Laboratory notes on a nanobody against an NTF2-family protein

The target is a nuclear transport factor 2 family protein from Actinomycetes; the sequence used may be one domain of it. Proteins of this family typically fold into a cone-like shape around a cavity. The binder is a nanobody, a single antibody domain whose CDR loops usually make most of the contact. Structures and effects on binding alike are computed here, and nothing has been measured at the bench.

Target sequence: MAETATEDTRQCARRYFEAWTTGDTATAGAALHPDFQFSAGDMQIDGRDAFLSAGAFPRDAVVTMVAEAYEGGVAFQMYDATLDGRTARIVEQLAVKDGLIVRSTFVTDMASFLALTGR
Starting nanobody: QVQLVESGGGLVQPGGSLRLSCAASGFTISTYPTGWFRQDPGKEREFVAALFPSGDAAAYADSVKGRFTISRDNAKNTLYLQMNNPKPEDTAVYYCARARDKDYNIFLLNFGYWGQGTQVTVSS

Numbering runs sequentially along each chain as shown. The target site combines greasy and charged surfaces. Helices supply W20, A50, F51, A54, F113 and L116; strands supply M43, I45, Y79, A81, I90 and F106; loops add G55, A56, F57 and P58. Around these lie acidic D42 and D46 and basic R59 and R119. The calculation settles on no placement for the starting nanobody, so its contacts cannot be described.

The first mutant carries F107W and L108T, both in CDR3, and is favored by the calculation over the start. W107 now lies among the target's W20, F57, P58, Y79, A81, I90, F106, F113 and L116, and its side chain hydrogen-bonds to the backbone of A56. T108 only grazes T117 and R119. A broad aromatic ring that can also hydrogen-bond plausibly suits this greasy pocket, but the two mutations are not tested apart. Both enter the working design.

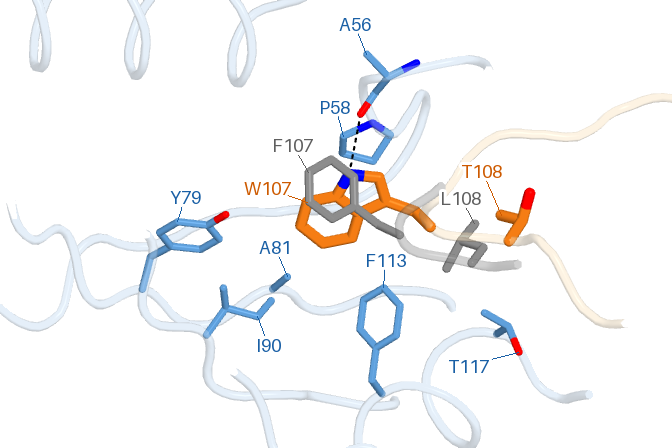
Close-up of F107W and L108T, with the old side chains gray, the new ones orange and target residues, including A56, P58, Y79, I90 and F113, blue. The close-ups each come from a single predicted structure, whose polar contacts are dashed; some don't hold up in repeat predictions, and the text doesn't count them.

Next comes A59V in CDR2, which is strongly disfavored by the calculation. In the working design, A59 is a small side chain resting against the target's M43 and I45. The mutant has no reliable placement, so V59 has no contacts to compare. Perhaps valine's extra bulk does not fit here, greasy though the neighbors are. A59 stays.

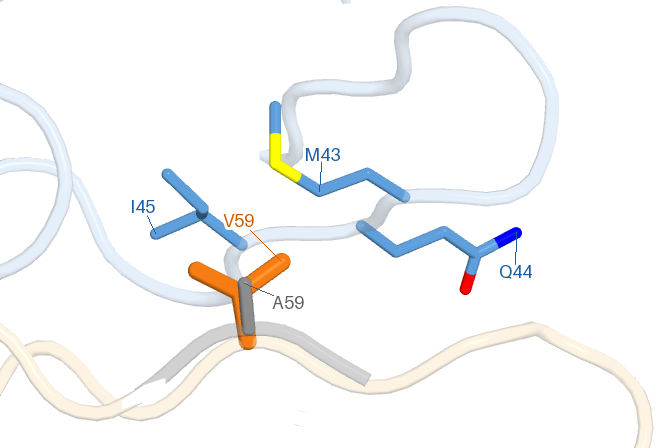
Close-up of A59V, with the mutant laid onto the earlier design's pose, near target residues M43, Q44 and I45.

D103W, in CDR3, is predicted to weaken binding greatly. D103 forms a salt bridge with the target's R59, and tryptophan, having no negative charge, cannot replace it. That loss is a likely reason, though the mutant's own pose is too uncertain to read. The working design keeps D103.

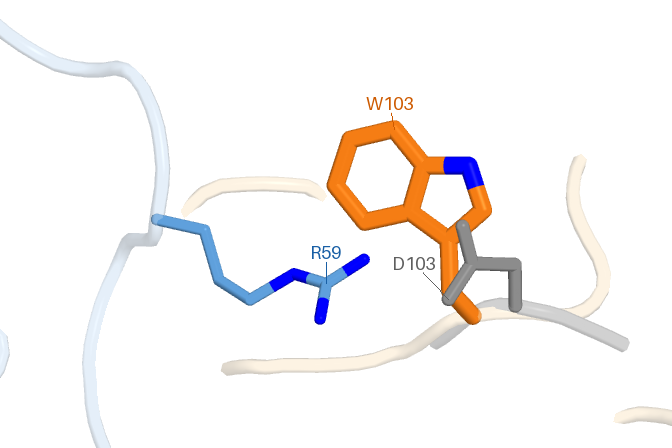
Close-up of D103W beside target residue R59.

The mutation F52Y, in CDR2, is also disfavored by a large margin. F52 packs against the target's A54, and tyrosine adds a hydroxyl to much the same ring. One inference is that this polar group is poorly accommodated beside a nonpolar neighbor; no dependable pose of Y52 exists to check it. F52 remains.

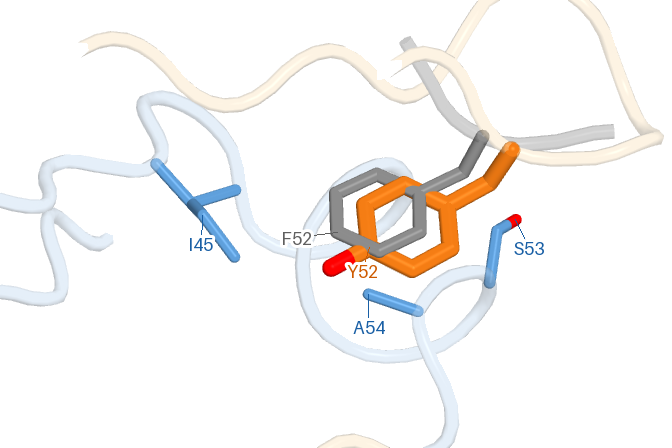
Close-up of F52Y, with target residues I45, S53 and A54.

Y104G and N105D are made together in CDR3, and the pair is predicted to weaken binding severely. Y104 packs on the target's A54 and hydrogen-bonds through its side chain to the backbone of S53, while N105 rests on G55. Glycine has no side chain to keep the Y104 contacts, which may contribute, but the share owed to each mutation is unknown. Neither is kept.

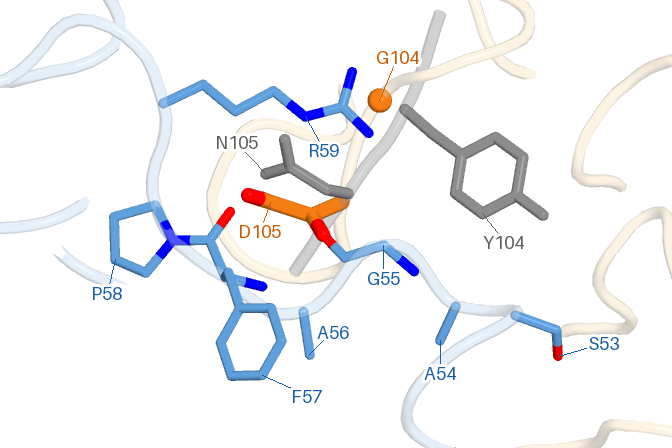
Close-up of Y104G and N105D, with target residues S53 to R59.

In CDR2, S54P is heavily disfavored by the calculation. S54 makes only a marginal contact with the target's S53, so lost contacts do not explain so large an effect. Proline restricts the backbone, which could disturb the loop, but with no trustworthy pose this stays a guess. S54 is retained.

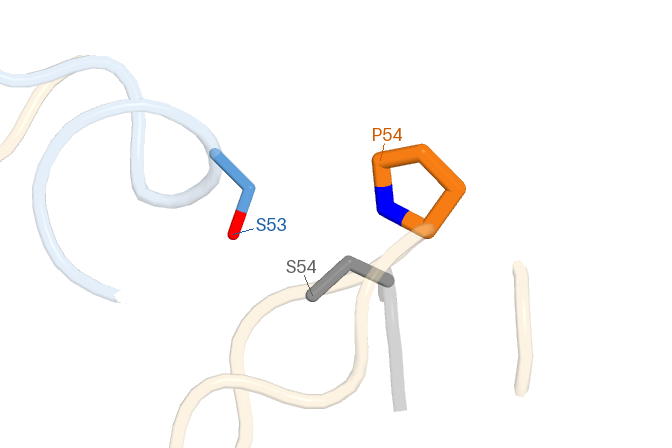
Close-up of S54P beside target residue S53.

The mutant I106N, in CDR3, is predicted to bind far more weakly. I106 packs on the target's F38, and its backbone pairs by hydrogen bonding with that of G55. Asparagine puts a polar amide where a greasy side chain had been, a plausible cost in this setting. Its modelled position is unresolved, and I106 stays.

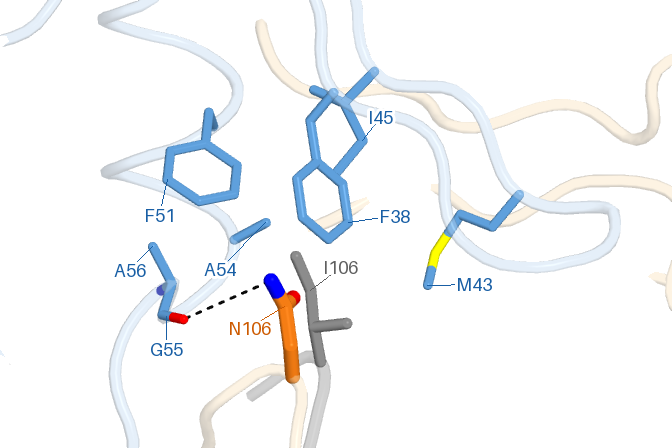
Close-up of I106N, with target residues including F38, M43, I45, F51 and G55.

D103Y and I106N are then combined in CDR3, and the calculation again disfavors the mutant by a wide margin. The first mutation removes the charge that pairs with the target's R59; the second replaces the greasy contact with F38. I106N alone already fares this badly, so the pair says little about D103Y itself. The working design is unchanged.

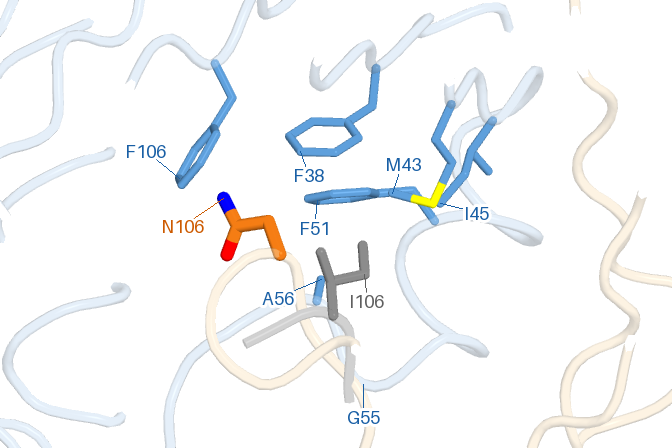
Close-up of I106N, with target residues including F38, M43, I45, F51 and F106.

N105T, a single CDR3 mutation, is predicted to strengthen binding. N105 packs on the target's G55; T105 instead packs on F57 and R59. Elsewhere, the backbones of Y104 and D62 gain hydrogen bonds to R59 and D42 respectively, although D62 also brings its negative charge close to that of D42, and W107 loses L116. Threonine's methyl group may suit the face of F57 better than asparagine's amide. T105 joins the working design.

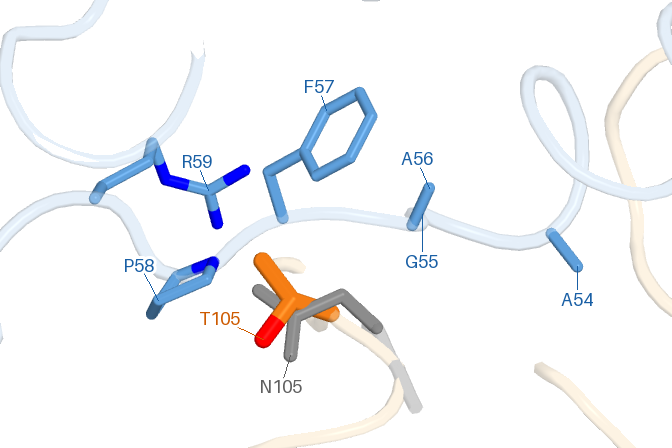
Close-up of N105T, with target residues including G55, F57, P58 and R59.

F52Y returns, now with L109S in CDR3, and the double mutant is strongly disfavored. F52 still packs on the target's A54, whereas L109 merely brushes T117. The added hydroxyl at position 52 remains a reasonable suspect, since F52Y also fails alone in the earlier background, but L109S is not isolated. Both original residues stay.

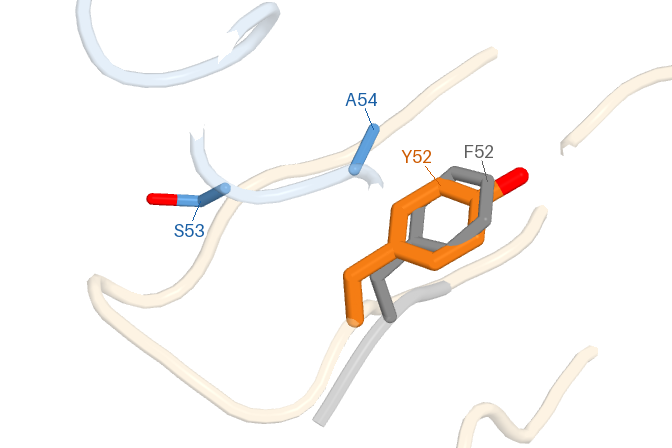
Close-up of F52Y, with target residues S53 and A54.

F52M in CDR2 is paired with T105I in CDR3, and binding is predicted to weaken greatly. The mutations replace the aromatic ring against the target's A54 and the threonine against F57 and R59. Both newcomers are greasy, so loss of greasiness is no explanation; without a firm pose, the contacts leave the result open. The working design keeps F52 and T105.

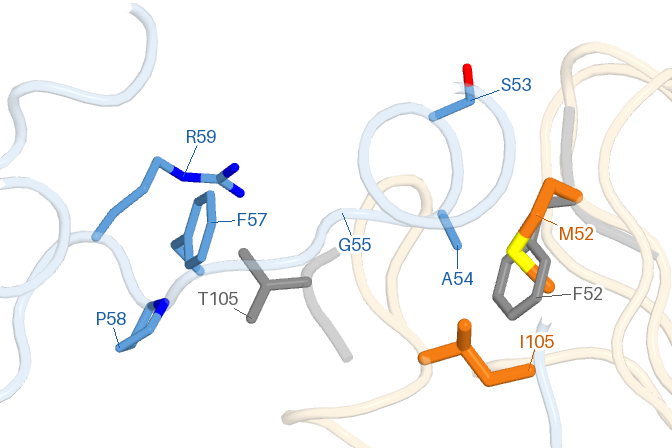
Close-up of F52M and T105I, with the mutant laid onto the earlier design's pose, near target residues including A54, F57 and R59.

With I106L, in CDR3, binding is predicted to strengthen by a large margin. I106 packs on the target's F38, A54, G55 and A56; L106 keeps A54 and G55, gives up F38 and A56, and reaches I45 and F51. The backbone pairing with G55 persists. W107 regains L116 and adds a backbone hydrogen bond to R119, K65 packs on Q44, and Y104 loses its bond to S53. Leucine has the same greasy character in a different shape, which may fit this patch better. L106 is carried forward.

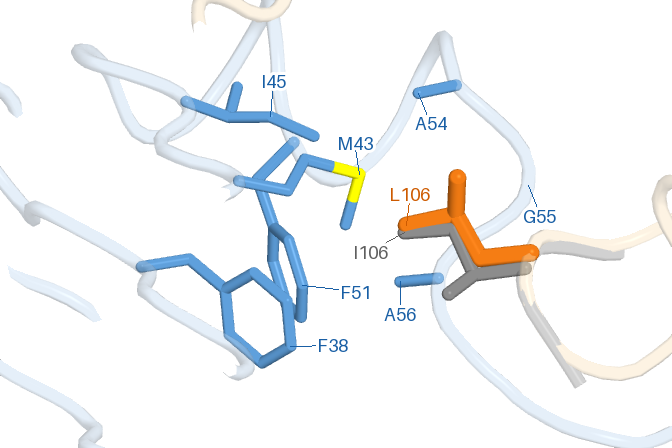
Close-up of I106L, with target residues including F38, I45, F51, A54 and G55.

S54K, in CDR2, leaves predicted binding essentially unchanged. Serine's faint touch on the target's S53 becomes fuller packing by lysine, but no new charge pairing appears, which may be why the longer side chain brings no clear benefit. The working design keeps S54.

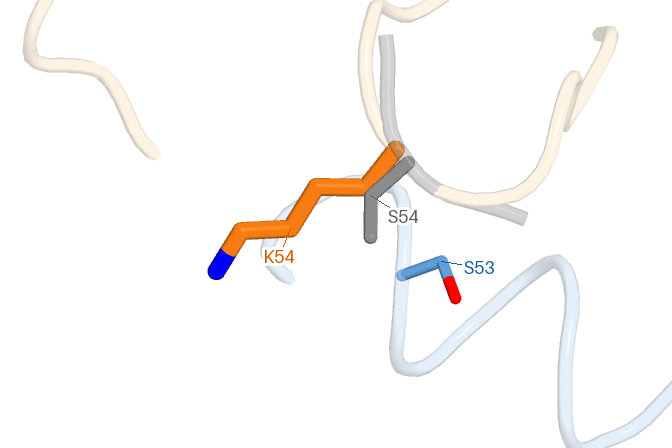
Close-up of S54K beside target residue S53.

The CDR3 mutation T105F is strongly disfavored by the calculation, this time with a pose to examine. T105 packs on the target's F57 and R59, while F105 packs on P58 instead. F52 gains I45, and A57 gains S53 and A54, but L106 loses G55, W107 loses its bond to the backbone of A56, and K65 loses Q44. The large ring probably displaces neighboring contacts. T105 stays.

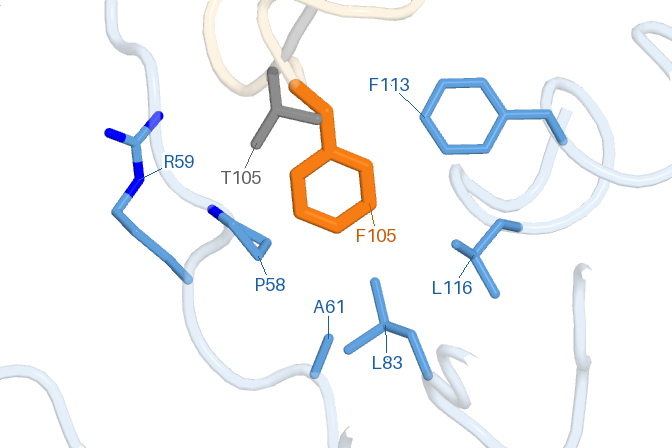
Close-up of T105F, with the old binder laid onto the new pose, near target residues including P58, R59, F113 and L116.

D101E, in CDR3, makes no appreciable difference to predicted binding. Neither D101 nor E101 holds a steady contact with the target, and both carry the same negative charge, so a neutral result is unsurprising. D101 remains.

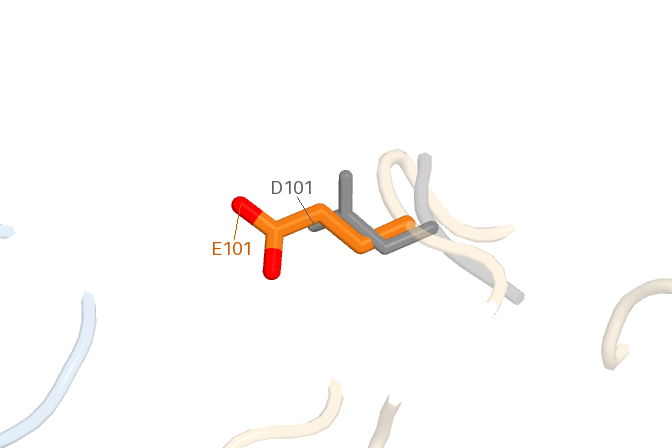
Close-up of D101E, with no target residue close enough to be drawn.

The best design overall is therefore the working design with F107W, L108T, N105T and I106L, predicted to bind far more strongly than the start.

Final nanobody: QVQLVESGGGLVQPGGSLRLSCAASGFTISTYPTGWFRQDPGKEREFVAALFPSGDAAAYADSVKGRFTISRDNAKNTLYLQMNNPKPEDTAVYYCARARDKDYTLWTLNFGYWGQGTQVTVSS

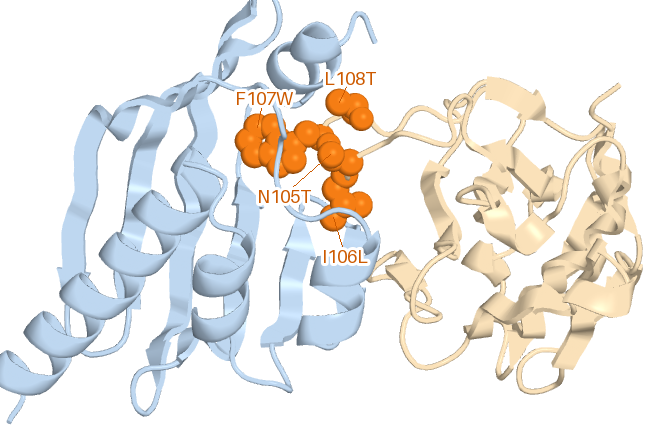
The whole final complex, with the target pale blue, the binder pale orange and side chains that differ from the start shown as orange spheres.

The predictions favor a binder that fills this target's greasy pocket from CDR3. W107 is the broadest contact, spanning W20, F57, P58, A81, I90, F106, F113 and L116, although its benefit is known only together with L108T. Position 106 wants a greasy side chain, with leucine preferred to isoleucine and asparagine disfavored. At 105, threonine does better than asparagine and phenylalanine is too disruptive; isoleucine and aspartate fail only in company. In CDR2, position 52 favors phenylalanine over tyrosine, and 59 favors alanine over valine. Charge matters at the rim: D103 pairs with R59, so losing its negative charge is best avoided, and K65 pairs with D46. E46 and D62 sit near acidic D42, where further negative charge looks unwise. Position 54 tolerates lysine but not proline, and D101 can become glutamate at no evident cost.